# A nanobody against dynein light chain roadblock

The surface that the nanobody covered on dynein light chain roadblock, from Euthyneura, was mostly one stretch of chain. It ran from a leucine-bearing loop through a short strand and a second loop into a helix, presenting hydrophobic side chains, charged groups and exposed backbone.

Target sequence: MSQQQVEEIMKRINSHKGVKALIIINKDGLLLKTNMEMNATTEQLIKNIHELSLAARRLIRDVDPHDDLMFLRTLSDKDEILISPDVNFTVIVIQEHSGDVSKVASDASWTS

Starting nanobody: EVQLVESGGGLVQAGGSLRLSCVASGITIENTSHAWYRQPPGNERDWVATIKDDRTEYADSVKGRFTVSRDNAKNTLYLQMNSLEPEDTATYYCWDQYDSIWGQGTLVTVSS

Residues are numbered sequentially along each chain, without an antibody scheme. All structures and outcomes here were computed, and remain plausible predictions that no measurement has verified.

At the outset, binder R45, W95 and W102 lay against the target's leucine pair, L30 and L31. The binder's CDR3 hydrogen-bonded along the strand, while its CDR2 met target E37, M38 and N39. In the framework, W47 covered target M38, N39, A40 and E43, and D46 paired with target K47. Each step modified the best design so far, called the incumbent.

## S33A

Binder S33, in CDR1, had no steady contact with the target, and alanine removed its hydroxyl. Following S33A, the binder was expected to bind less tightly, and the starting design remained the incumbent. The variant could not be placed reliably on the target, so contacts offered no explanation.

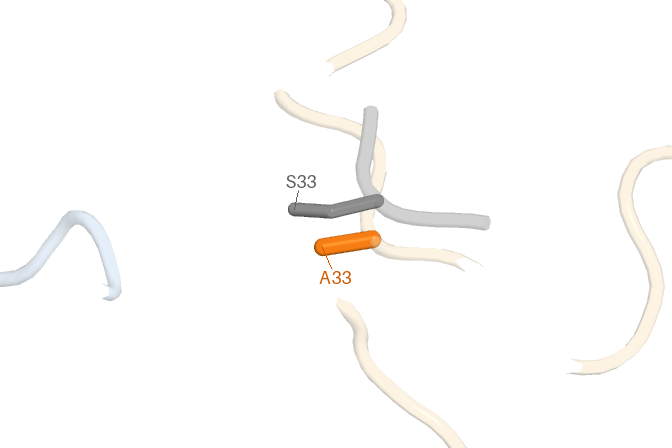
Binder S33A is shown with the old side chain gray and the new one orange; target residues, blue in these close-ups, are here too distant to be drawn. The close-ups each come from a single predicted structure, whose polar contacts are dashed; the discussion ignores those that don't recur across predictions.

## D99Y and S100Y

Two CDR3 residues became tyrosine. D99 had lain near the like charge of target E7, while S100 had rested on target K33 and hydrogen-bonded to Q3, K33 and the L32 backbone. Modelled with the target, the variant seemed a far weaker binder, and it was dropped.

No dependable binding geometry emerged. An aromatic ring may have crowded the strand, although this step could not apportion the loss between the substitutions.

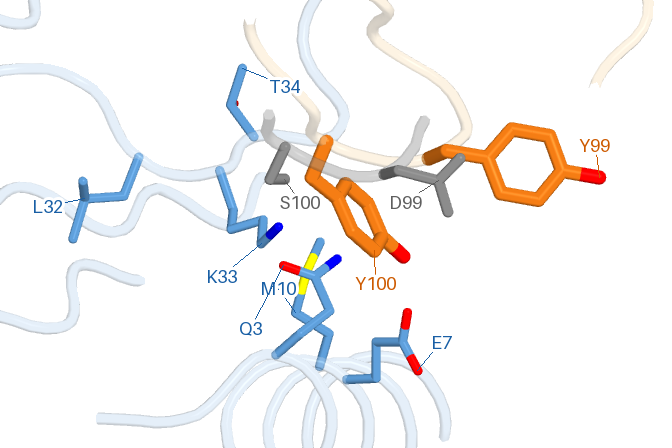
Binder D99Y and S100Y are shown with target Q3, E7, M10, L32, K33 and T34.

## S100G

Glycine removed the side chain with which binder S100 had engaged target K33. According to the prediction, the variant bound much as the incumbent did, and it was not adopted. G100 only grazed target L32 and K33, and the serine's hydrogen bonds were gone. Those bonds apparently added little, as often happens where water competes for the same groups.

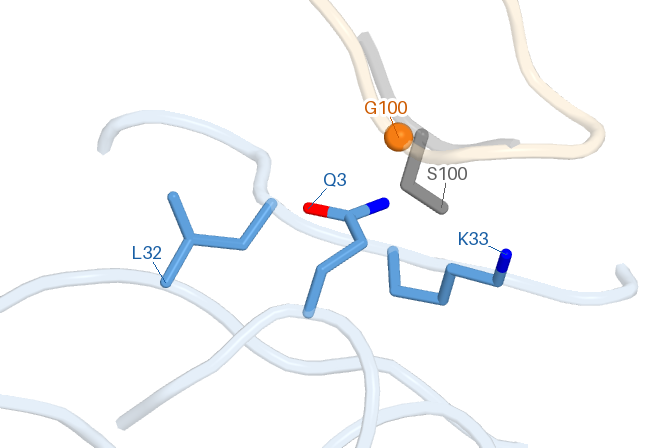
Binder S100G is shown with target Q3, L32 and K33.

## R55G

Binder R55, in CDR2, had formed a salt bridge with target E37. Following R55G, the binder was predicted to bind about as strongly as before, and arginine stayed.

The glycine made no lasting contact, binder D54 now lay near the like charge of target E37, and binder S100 lost its hydrogen bonds to target Q3 and K33. The salt bridge therefore seemed dispensable in this setting.

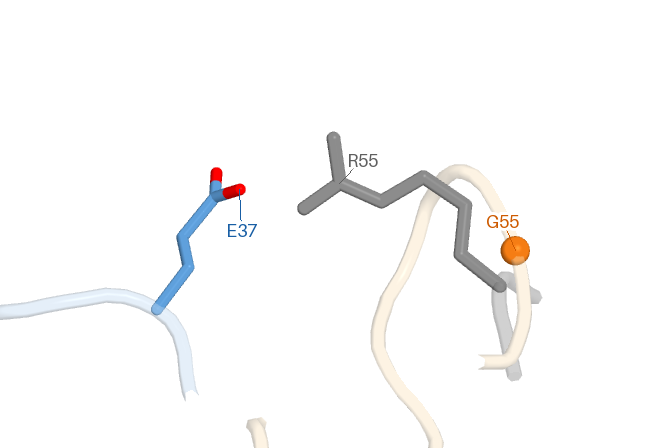
Binder R55G is shown with target E37.

## I101H

Histidine replaced CDR3 residue I101, which had only brushed target Q3. In computed standing, the variant roughly matched the incumbent and did not displace it. H101 found no steady partner, and binder S100 again lost its bonds to target Q3 and K33. The position was probably too peripheral for its polarity to matter much.

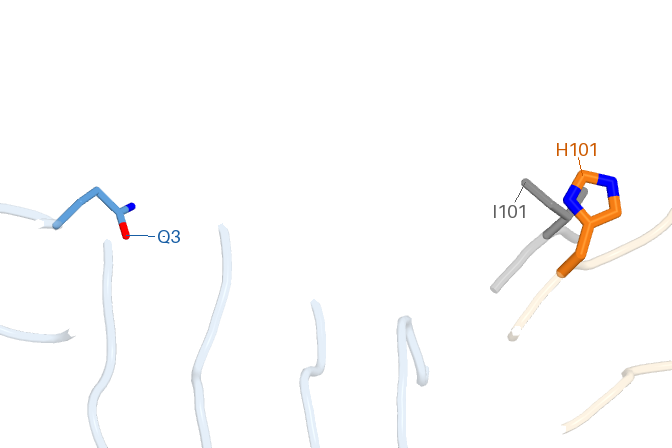
Binder I101H is shown with target Q3.

## E57I

Binder E57, in CDR2, had rested against target N39 with its carboxylate near that of target E37. The E57I substitution boosted predicted affinity, and the variant became the incumbent.

I57 lay against target E37. Elsewhere, binder E44 gained a salt bridge to target K47, and binder D99 was no longer near target E7. Binder T50 lost its packing against target M38, and binder S100 its backbone bond to target Q3. The gain plausibly came from exchanging charge repulsion for nonpolar contact, since even glutamate offers methylene groups to a hydrophobic neighbour.

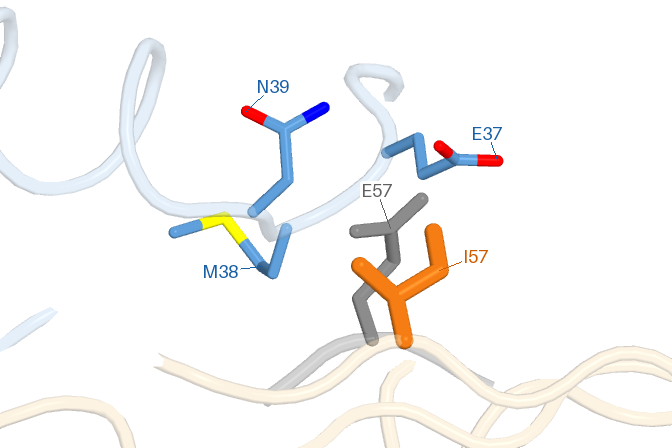
Binder E57I is shown with target E37, M38 and N39.

## T50Y

Binder T50, also in CDR2, had hydrogen-bonded to the backbone of target M38. Following T50Y, the binder was expected to bind far less tightly, and threonine was retained.

The prediction gave no trustworthy complex. Tyrosine also bears a hydroxyl, but at the far end of a rigid ring, so it probably could neither reproduce the bond nor fit the space.

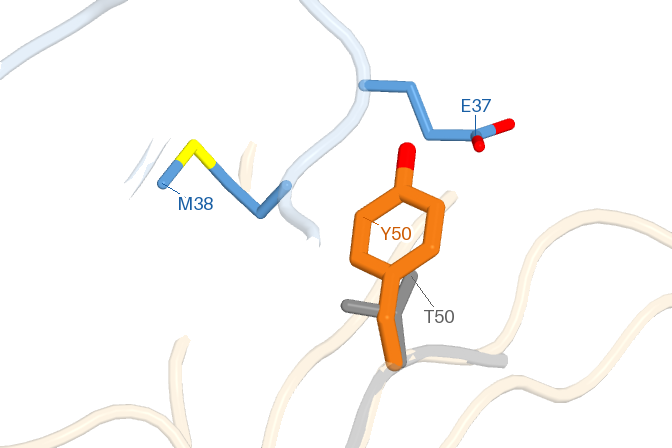
Binder T50Y, laid onto the earlier design's pose, is shown with target E37 and M38.

## R55K and I57H

Lysine replaced binder R55 and histidine replaced I57, which had met target E37 through a salt bridge and packing, respectively. In the modelled complex, the variant appeared a weaker binder, and it was set aside.

K55 kept the salt bridge, while H57 hydrogen-bonded to target E37 and leaned on N39. Binder T50 regained its packing with target M38, but binder E44 lost its bridge to target K47, and binder W47 its backbone bond to target E43. The new polar contact may not have repaid a looser hold on the helix, though neither substitution was tested alone.

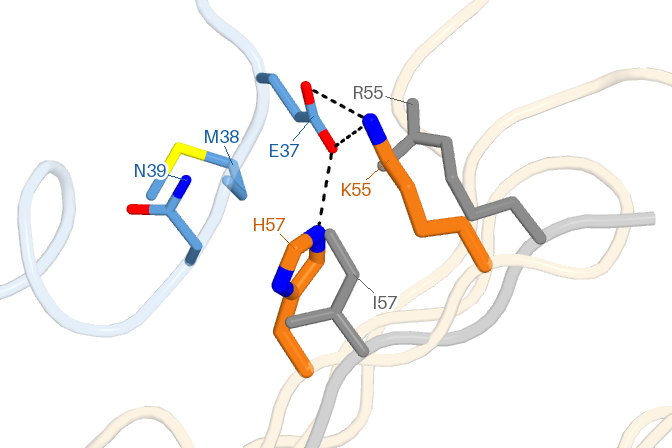
Binder R55K and I57H are shown with target E37, M38 and N39.

## R55K and I57D

The same two binder neighbours of target E37 next became lysine and aspartate. According to the prediction, this variant bound far worse than the incumbent, which stayed in place.

K55 again held the salt bridge, but D57 merely skimmed target N39 and A40. Among other shifts, binder Y37 gained a hydrogen bond to target E43, while binder W47 lost its packing with target M38 and binder E44 its bridge to target K47. Because both pairs contained K55, the steeper loss pointed to aspartate, which probably suffered from returning negative charge to the vicinity of target E37.

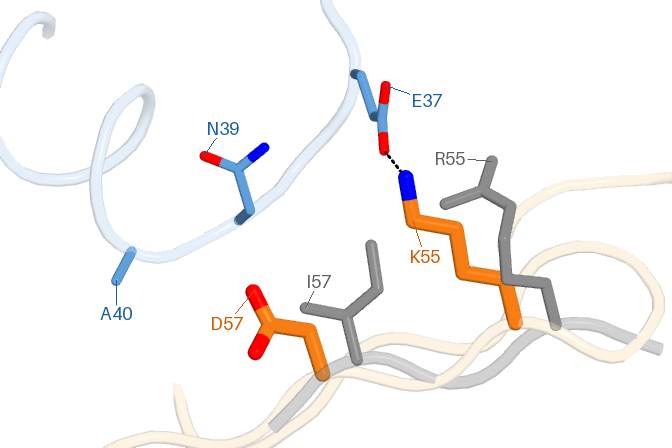
Binder R55K and I57D are shown with target E37, N39 and A40.

## D99Y

Binder D99, by now in only glancing contact with target Q3, became tyrosine on its own. Following D99Y, the binder was predicted to bind more strongly, and the substitution joined E57I in the incumbent.

Y99 had no steady target contact, so the interface did not explain the gain. The result did cast suspicion on S100Y in the earlier double substitution, although that variant had lacked E57I.

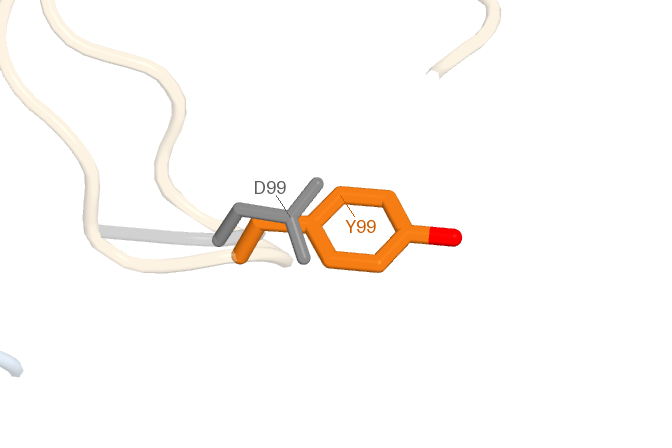
Binder D99Y is shown, with no target residue near enough to draw.

## Y98F

Phenylalanine removed the hydroxyl of CDR3 residue Y98, which at this stage scarcely reached target K33. Set against the incumbent, the variant came out about level in predicted binding and was not kept. F98 touched K33 just as lightly, suggesting that the hydroxyl had contributed little.

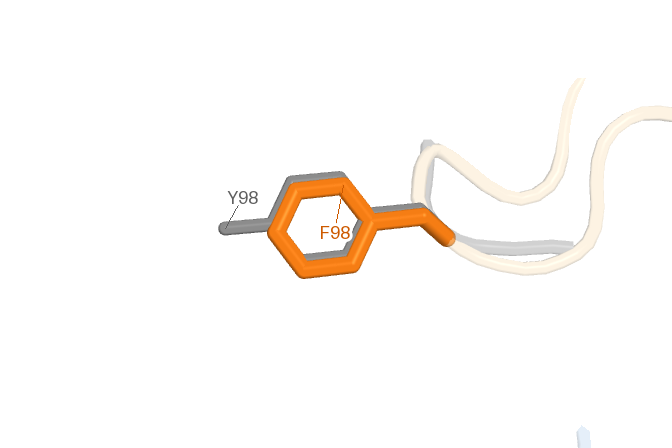
Binder Y98F is shown, with no target residue within drawing distance.

## S100N

Binder S100 still lay against target K33 and hydrogen-bonded to it. The S100N substitution severely compromised predicted affinity and was discarded.

No reliable arrangement of the complex was found. Since glycine had been tolerated, whereas asparagine and the pair containing tyrosine had not, the likeliest constraint was size. The binder seemed to pass too close to the strand here for anything much larger than serine.

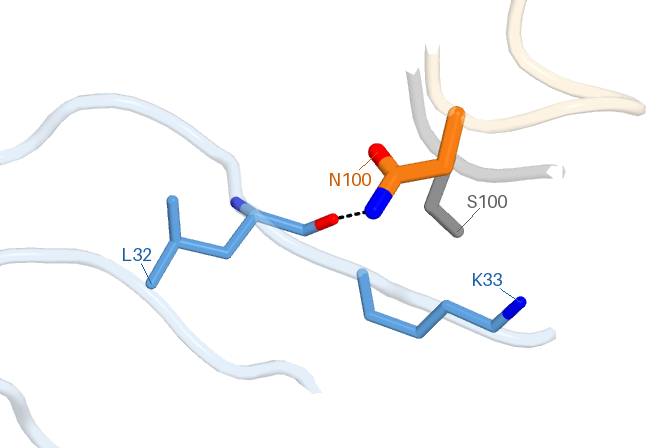
Binder S100N is shown with target L32 and K33.

## S33A and W95F

Alanine again replaced binder S33, which had no steady contact, while phenylalanine replaced CDR3 residue W95, which had rested on target L31. Following both substitutions, the binder was expected to bind more tightly, and it became the incumbent.

F95 reached both target L31 and M38, and A33 lightly touched M38. Binder A35, T50 and Q97 also closed against that methionine, although binder E44 lost its bridge to target K47. The smaller ring may have let M38 settle into a snugger pocket. S33A alone had been unfavourable in the starting design, but W95F was never isolated, so the credit belonged to the pair.

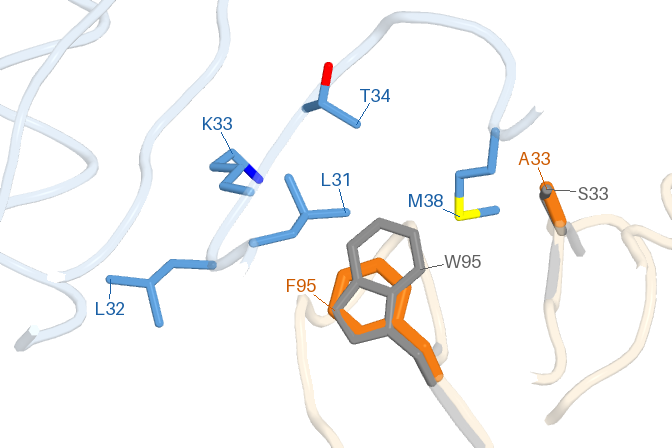
Binder S33A and W95F are shown with target L31, L32, K33, T34 and M38.

## E30S and T56I

Serine replaced E30 in CDR1 and isoleucine replaced T56 in CDR2, where neither original residue had steadily touched the target. The modelled variant seemed about equal to the incumbent as a binder and was not carried forward. The new side chains also stayed clear of the target, which probably explained the indifference.

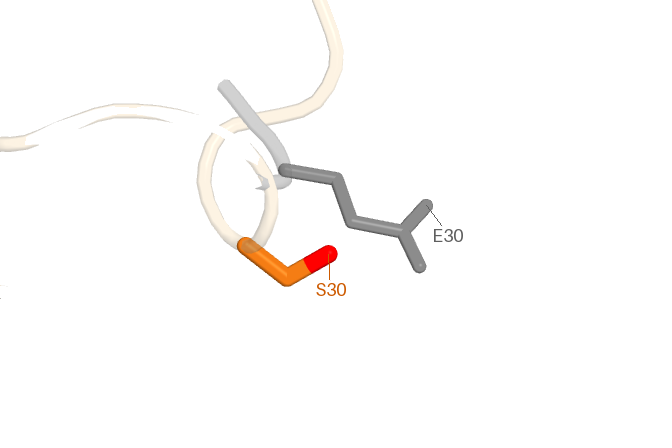
Binder E30S is shown, with no target residue close enough to appear.

## N31G and H34T

Within CDR1, glycine replaced N31, which had no regular target partner, and threonine replaced H34, which had grazed target M38. Following these substitutions, computed binding was about as strong as before, and the incumbent stood.

G31 remained out of contact, T34 likewise grazed M38, and binder E44 came to rest against target K47. Both substituted positions appeared marginal to recognition.

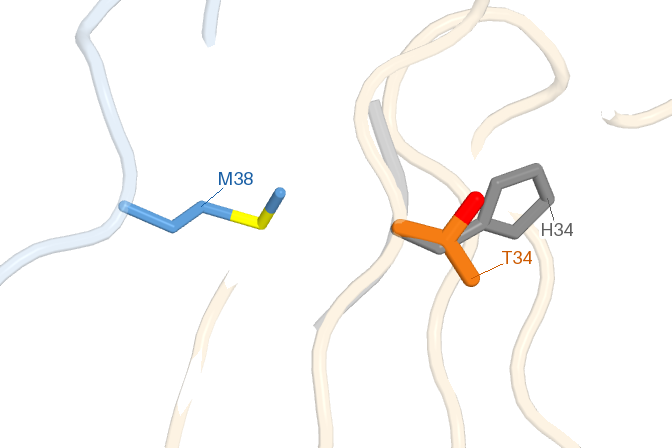
Binder H34T is shown with target M38.

## T56I

Binder T56, still without a steady contact, became isoleucine by itself. In predicted standing, the variant approximately matched the incumbent and was not adopted. I56 did not engage the target. Binder E44 recovered its salt bridge to target K47, evidently to little effect.

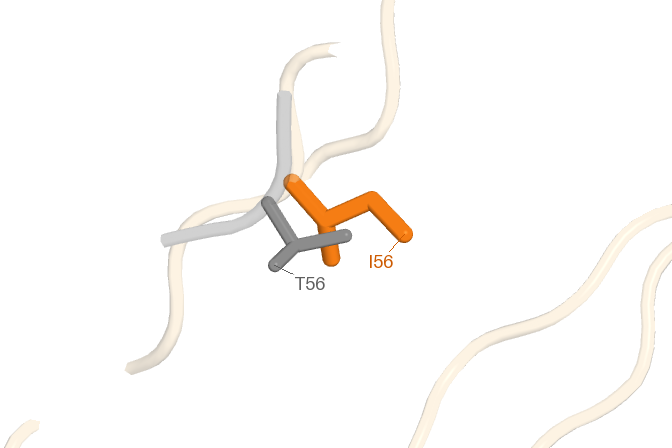
Binder T56I is shown, with no target residue near enough to include.

## The resulting design

The best design overall carried S33A, E57I, W95F and D99Y. It was predicted to bind far better than the starting nanobody, and its interface was modelled with confidence.

Final sequence: EVQLVESGGGLVQAGGSLRLSCVASGITIENTAHAWYRQPPGNERDWVATIKDDRTIYADSVKGRFTVSRDNAKNTLYLQMNSLEPEDTATYYCFDQYYSIWGQGTLVTVSS

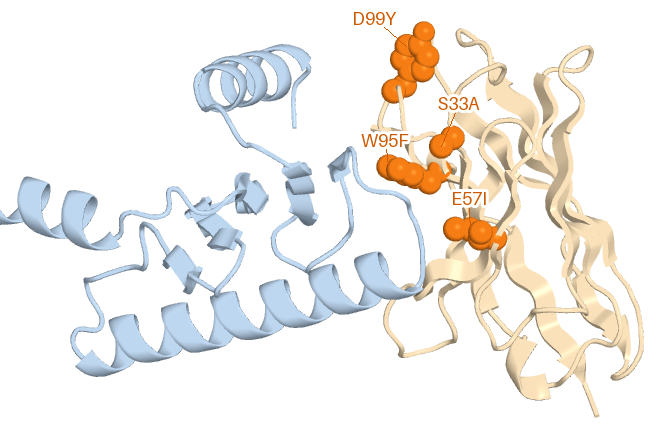
The whole final complex is shown with the target pale blue, the binder pale orange and the side chains that differ from the start as orange spheres.

## What this target wanted from a binder

The predictions favored a close, largely nonpolar enclosure of target M38, formed by binder A35, W47, T50, F95 and Q97 once A33 and F95 were introduced together. Binder R45, F95 and W102 covered the target's L30 and L31, while binder W47, T50, Q97 and W102 hydrogen-bonded to target backbone and D46 paired with target K47. Several of these binder residues were never varied, so their importance rested on the modelled contacts alone.

Beside target E37, the predictions favored hydrophobic isoleucine at binder position 57 over an acidic residue or histidine paired with K55. They also preferred tyrosine to aspartate at binder position 99, for no reason visible in the contacts. The salt bridges from binder R55 and E44 seemed to count for little.

The changes to avoid, on this evidence, were negative charge at binder position 57 and added bulk where the binder approached the target's backbone. There the predictions favored compact side chains, with threonine at binder position 50 and serine or glycine at position 100.